Designing a minibinder against Holliday junction resolvase

The binder covers a patch of Holliday junction resolvase made of a short strand and nearby loops, where a tryptophan, a histidine and prolines lie beside charged side chains. The starting design, a 93-residue minibinder, meets this patch with its third and fourth helices.

Target sequence: MANPNKAKGDKYERDVLAICRAAGYPWAERTRPGRREDEGDIHLAPGVILQTKDVATVAWREWLSQLADQVRCARATHGALIVKRRGTAGRAPLHLAVMPLEQYLALVAEAGYTTRED

Starting design: NGPLNEKYFKQIEPFLKKLAKDPLFKDDAKDLLERLKGVYKEPEFADFGEEAVKLYRSQMKKAKTAKEKKRAHDNFLFGIKKFTLRMEDKMAQ

All structures and outcomes here are computed, with each effect judged by comparing predicted interfaces rather than by measurement. Each step edits the parent sequence, meaning the best design so far, and is ranked against it. Edited residues always belong to the binder.

Step 1. In helix 4, Lys82 rests against target Glu29 and His43, and Asp89 forms a salt bridge with target Arg32. What follows from p.Lys82Tyr with p.Asp89Asn? Prediction: The variant ranks lower and has no reliable pose. A rigid ring may fit poorly at 82, and asparagine gives up the charge pairing, but the two effects cannot be separated.

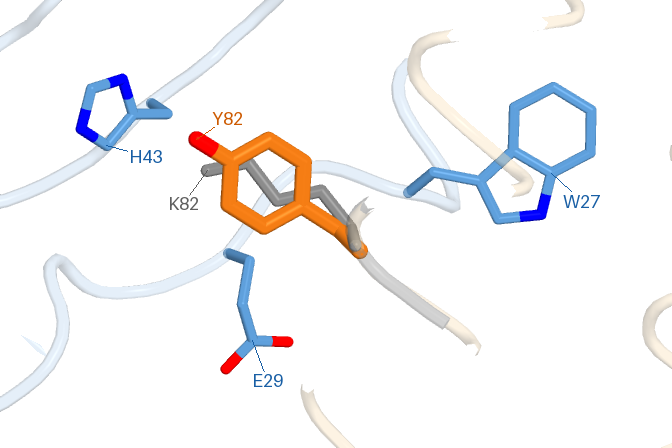
The edit p.Lys82Tyr beside target Trp27, Glu29 and His43, with the old side chain gray, the new one orange and target residues blue. The close-ups each come from a single predicted structure, whose polar contacts are dashed; the text follows the consensus of the predictions, so the two can differ.

Step 2. Leu55 in helix 3 contacts target Trp27, which Gly79 only grazes. Phe78 spans target Trp27 and His43 through Pro46, and Asp89 pairs with target Arg32. How do p.Leu55Arg, p.Phe78His, p.Gly79Trp and p.Asp89Glu fare? Prediction: They rank far lower, with no dependable placement. Added polarity and bulk around the tryptophan probably disrupt a nonpolar cluster.

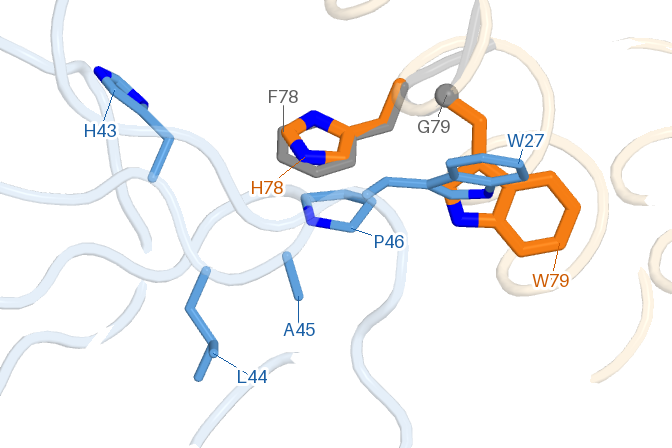
The edits p.Phe78His and p.Gly79Trp, overlaid on the parent pose near target Trp27 and His43 through Pro46.

Step 3. Leu55 lies against target Trp27, while Leu85 in helix 4 hardly reaches target Arg32. What do p.Leu55Met and p.Leu85Met do? Prediction: The pair ranks higher and is carried forward. Met55 touches target Pro26 as well as Trp27, and Met85 settles against Arg32. Methionine's longer, flexible chain plausibly closes gaps at one or both sites.

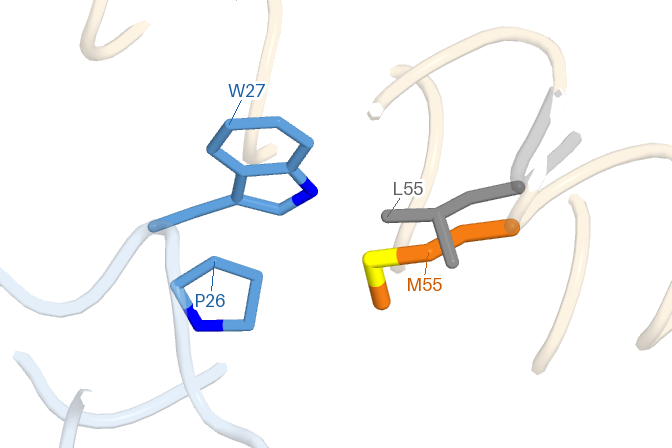
The edit p.Leu55Met beside target Pro26 and Trp27.

Step 4. Ala52 in helix 3 touches target Trp27. How does p.Ala52Leu compare? Prediction: It ranks lower. Leu52 keeps the tryptophan contact, but binder Met55 loses target Pro26, suggesting that the larger side chain crowds this particular neighbor.

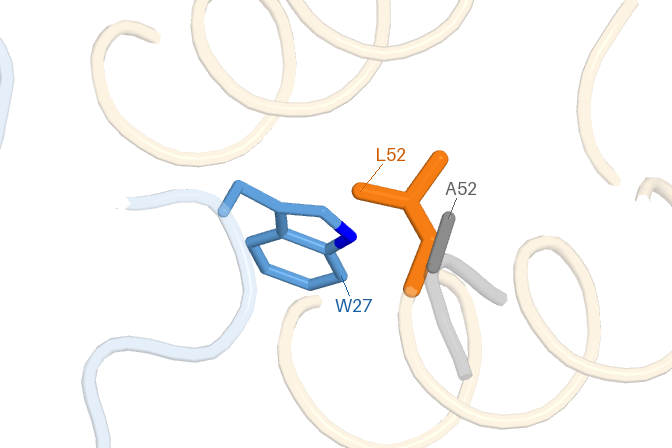
The edit p.Ala52Leu beside target Trp27.

Step 5. What happens with p.Ala52Met, at the same contact with target Trp27? Prediction: This also ranks lower. Met52 touches Trp27, binder Lys82 trades target His43 for Trp27, and binder Arg86 gains a hydrogen bond to the backbone of target Pro26. Met55 again loses Pro26, consistent with crowding.

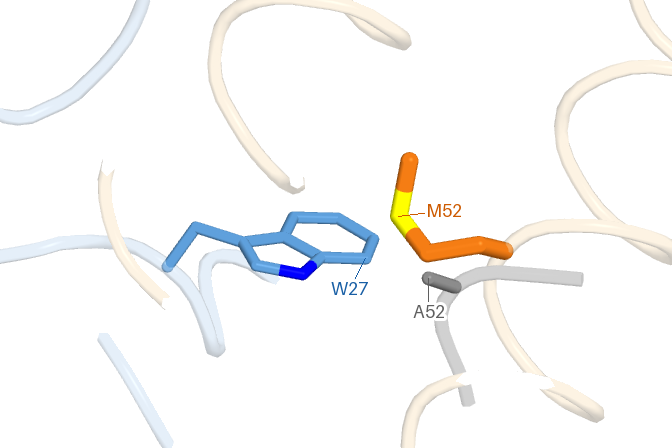
The edit p.Ala52Met beside target Trp27.

Step 6. Glu51 and Met55 contact target Pro26 and Trp27, and Phe78 bridges Trp27 and the target strand. Arg86 in helix 4 pairs with target Glu29 while lying near the like-charged target Arg21. Where do p.Glu51Gln, p.Met55Gln, p.Phe78Leu and p.Arg86Glu lead? Prediction: The design ranks far lower, its pose uncertain. Losing the aromatic ring and facing Glu29 with another negative charge are both plausible causes.

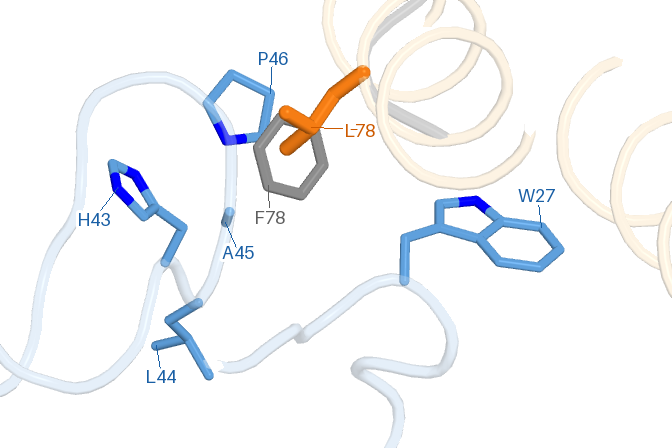
The edit p.Phe78Leu, overlaid on the parent pose near target Trp27 and His43 through Pro46.

Step 7. Phe48 in helix 3, Glu51 and Phe78 all touch target Trp27, and Met85 leans on target Arg32. What comes of p.Phe48Met, p.Glu51Gln, p.Phe78Pro and p.Met85Asp? Prediction: A far lower rank results, with no trustworthy complex. Proline is a natural suspect, since it removes a broad contact and tends to break helices, though it is not tested alone.

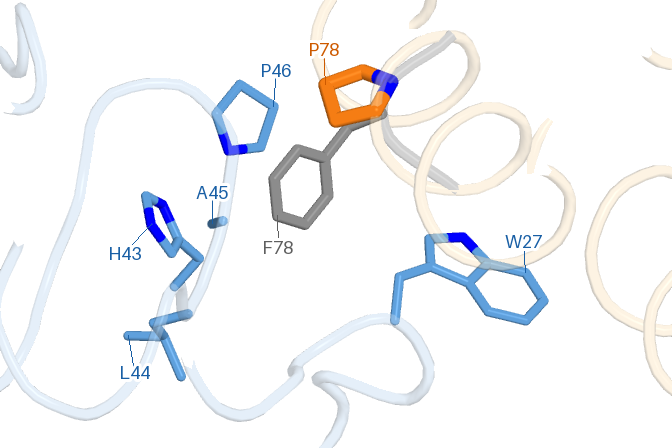
The edit p.Phe78Pro, overlaid on the parent pose near target Trp27 and His43 through Pro46.

Step 8. Phe48 sits against target Trp27. What is the effect of p.Phe48Val alone? Prediction: The variant ranks lower. Val48 still reaches Trp27, but binder Lys82 loses target Glu29. Valine probably covers less of the tryptophan, and it also suits a helix less well.

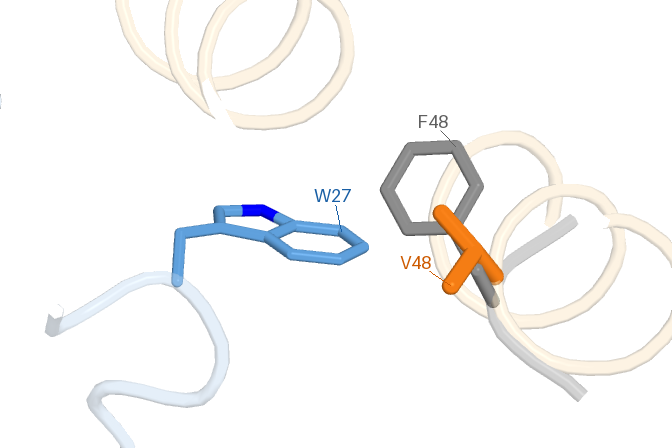
The edit p.Phe48Val beside target Trp27.

Step 9. Phe48, Glu51 and Phe78 border target Trp27, and Arg86 pairs with target Glu29. How do p.Phe48Tyr, p.Glu51Val, p.Phe78Tyr and p.Arg86Met rank? Prediction: They rank far lower, and the binder cannot be placed reliably. The new hydroxyls may lack partners in a nonpolar site, and methionine cannot form the salt bridge.

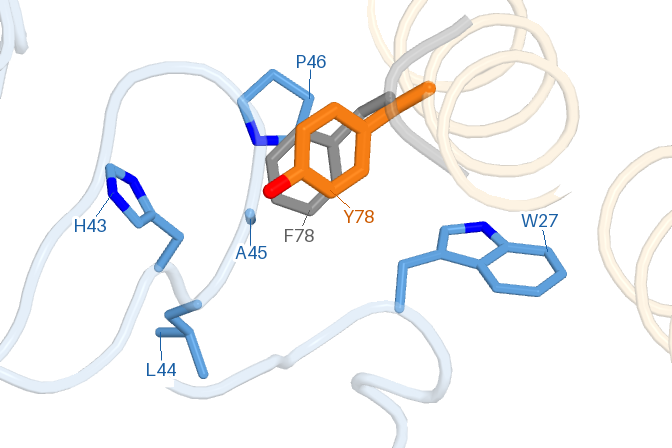
The edit p.Phe78Tyr near target Trp27 and His43 through Pro46.

Step 10. Asn75 in helix 4 contacts target Pro46. What does p.Asn75Val do? Prediction: It ranks about level, so the parent sequence stays. Val75 keeps the Pro46 contact, and binder Lys67 gains a salt bridge with target Glu110. This site seems to accept either a small polar or a small nonpolar side chain.

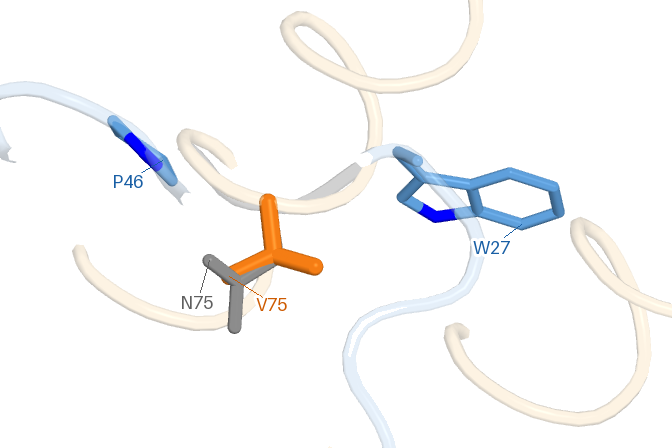
The edit p.Asn75Val beside target Trp27 and Pro46.

Step 11. Phe48 touches target Trp27, Met55 touches target Pro26 and Trp27, and Arg86 pairs with target Glu29. What about p.Phe48Tyr, p.Met55Ala and p.Arg86Asn? Prediction: The set ranks far lower and yields no convincing pose. Alanine offers little packing surface and asparagine no charge, so two separate contacts may weaken at once.

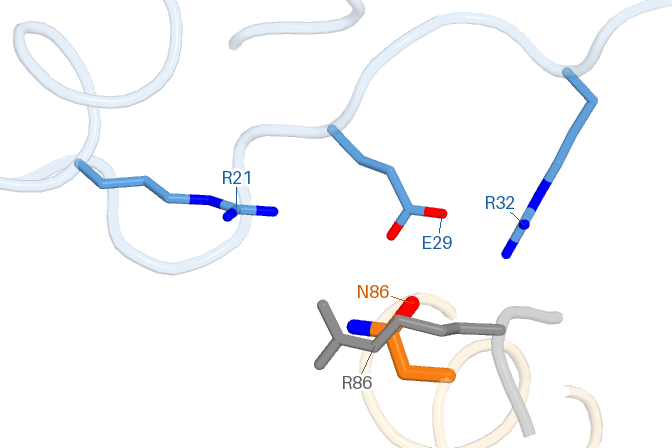
The edit p.Arg86Asn near target Arg21, Glu29 and Arg32.

Step 12. Lys82 lies along target Glu29 and His43. How does p.Lys82Met fare? Prediction: It ranks higher and joins the parent sequence. Met82 keeps both contacts, and binder Met85 now also reaches Glu29. The lysine makes no salt bridge here, so a similarly slender chain without its charge is probably easier to bury.

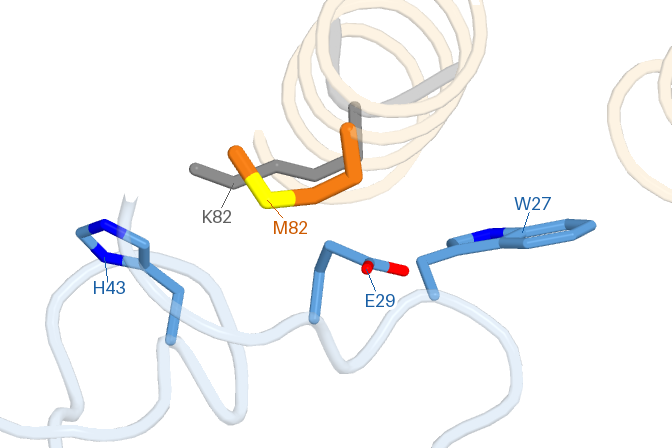
The edit p.Lys82Met beside target Trp27, Glu29 and His43.

Step 13. Glu42, in a binder loop, has no consistent target contact. Ala52 touches target Trp27, and Met55 touches target Pro26 and Trp27. What do p.Glu42Gln, p.Ala52Leu and p.Met55Ile give? Prediction: The combination ranks higher, and all three are kept. Leu52 and Ile55 both contact Trp27, while Gln42 stays clear of the target. Leu52 ranks lower in step 4, so the shorter Ile55 may make room for it, although Gln42 or Met82 could also matter.

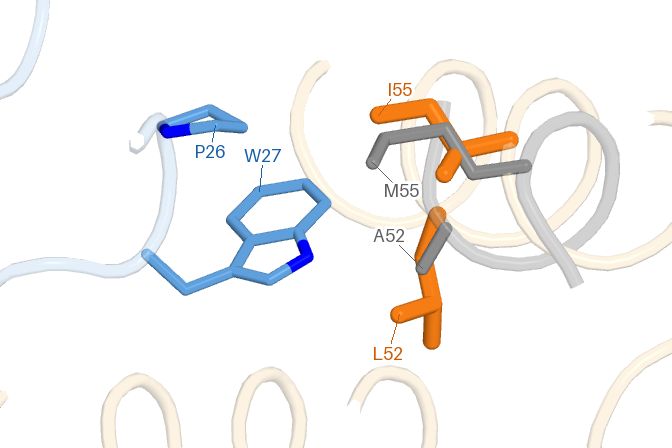
The edits p.Met55Ile and p.Ala52Leu beside target Pro26 and Trp27.

Step 14. Glu51 contacts target Trp27, while Glu88 in helix 4 has no regular partner on the target. What follows from p.Glu51Leu and p.Glu88Asp? Prediction: The rank is essentially unchanged, and neither is kept. Leu51 touches Trp27, and Asp88 just brushes target Arg32. Position 51 apparently need not be nonpolar to supply this contact.

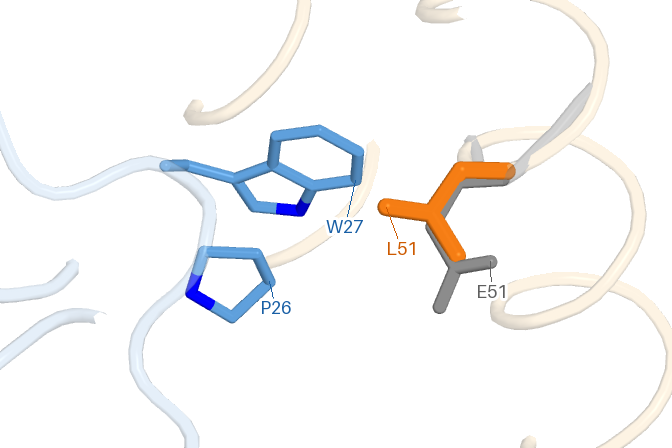
The edit p.Glu51Leu beside target Pro26 and Trp27.

Step 15. Glu50 and Gln59 in helix 3 make no lasting target contact. Glu51 touches target Trp27, and Met85 touches target Glu29 and Arg32. How do p.Glu50Lys, p.Glu51Gln, p.Gln59Glu and p.Met85Arg compare? Prediction: They rank roughly even with the parent sequence, which stands. Gln51 retains Trp27, and Lys50 and Glu59 remain uninvolved. Arg85 exchanges its packing for a salt bridge with target Glu39, perhaps an even trade.

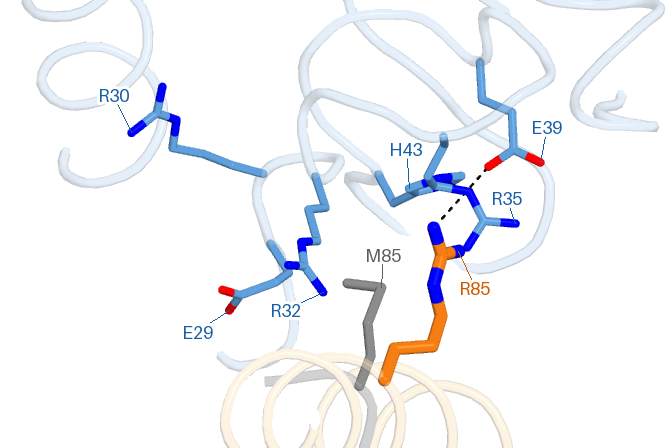
The edit p.Met85Arg among target Glu29, Arg30, Arg32, Arg35, Glu39 and His43.

Step 16. Phe48 and Phe78 contact target Trp27, Met85 touches target Glu29 and Arg32, and Asp89 both touches and pairs with Arg32. What results from p.Phe48Trp, p.Phe78Tyr, p.Met85Phe and p.Asp89Ala? Prediction: The variant ranks far lower, without a settled pose. Three bulkier side chains may overfill the interface, though no single edit can be blamed.

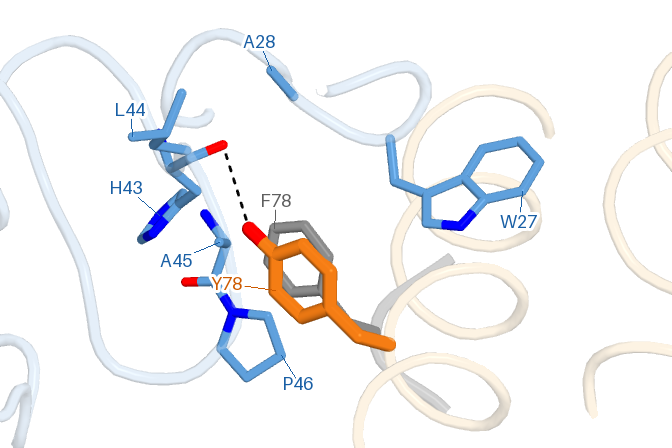
The edit p.Phe78Tyr near target Trp27, Ala28 and His43 through Pro46.

Step 17. Leu52 rests on target Trp27, Asn75 now only skims target Trp27 and Pro46, and Glu88 has no stable contact. What do p.Leu52Lys, p.Asn75Lys and p.Glu88Tyr bring? Prediction: The rank is far lower, and the binder's position is unresolved. Two lysines beside the nonpolar cluster would probably be costly to shield from water.

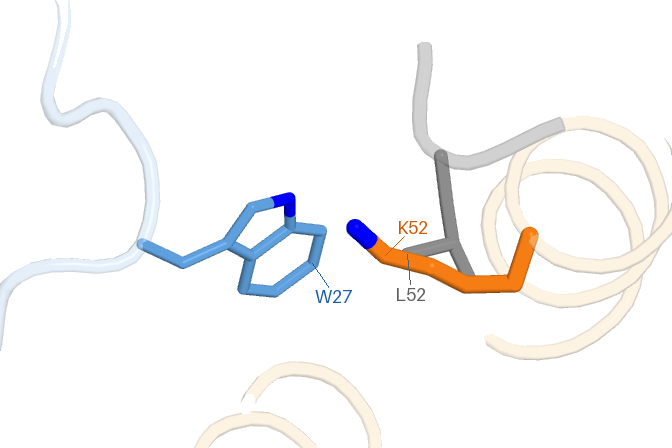
The edit p.Leu52Lys near target Trp27.

Step 18. Lys18 in helix 1 and Lys62 in helix 3 have no steady target partners. Glu51 touches target Trp27, and Asp89 forms its salt bridge with target Arg32. Where do p.Lys18Glu, p.Glu51Arg, p.Lys62Asn and p.Asp89Val leave the design? Prediction: It ranks higher, and all four are adopted. Arg51 reaches target Pro26 and Trp27, Val89 lies against target Arg32 and Pro33, and Glu18 and Asn62 remain off the interface. Binder Glu88 now pairs with Arg32, so packing may be gained while a salt bridge survives. No edit earns the credit alone.

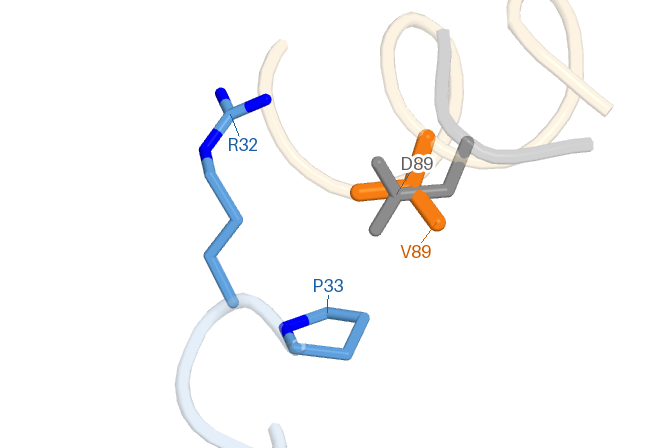
The edit p.Asp89Val beside target Arg32 and Pro33.

The design from step 18 is the best overall. It ranks far higher than the start, and its interface is predicted with confidence.

Final design: NGPLNEKYFKQIEPFLKELAKDPLFKDDAKDLLERLKGVYKQPEFADFGERLVKIYRSQMKNAKTAKEKKRAHDNFLFGIKMFTMRMEVKMAQ

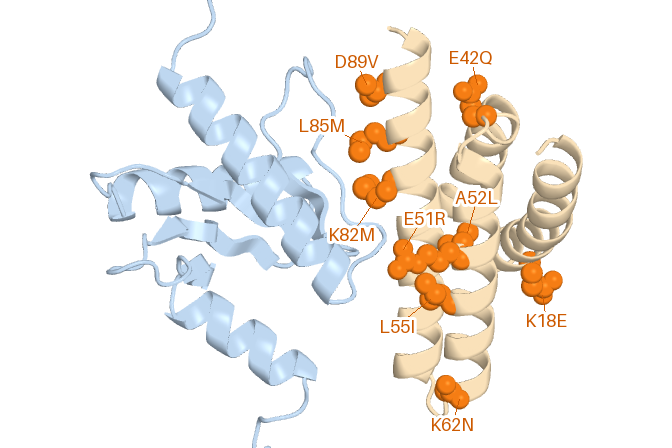
The whole final complex, with the target pale blue, the binder pale orange and side chains that differ from the start shown as orange spheres.

The predictions favor a close-fitting nonpolar cluster around target Trp27, built from binder Phe48, Leu52, Ile55 and Phe78. Phe78 also covers target His43 through Pro46. Every variant that replaces it ranks far lower, although each carries other edits. Positions 52 and 55 appear best chosen as a pair, while position 51 accepts varied side chains, with arginine in the best design.

Along helix 4, the predictions favor methionine at 82 against target Glu29 and His43, and a long, flexible side chain at 85. In the best design, binder Arg86 pairs with target Glu29, Glu88 pairs with target Arg32, and Val89 lies against target Arg32 and Pro33. The changes to avoid, on this computed evidence, are shrinking Phe48 to valine, enlarging position 52 alone beside Met55 and, less certainly, replacing Phe78 or Arg86 or putting polar side chains at 52 and 55.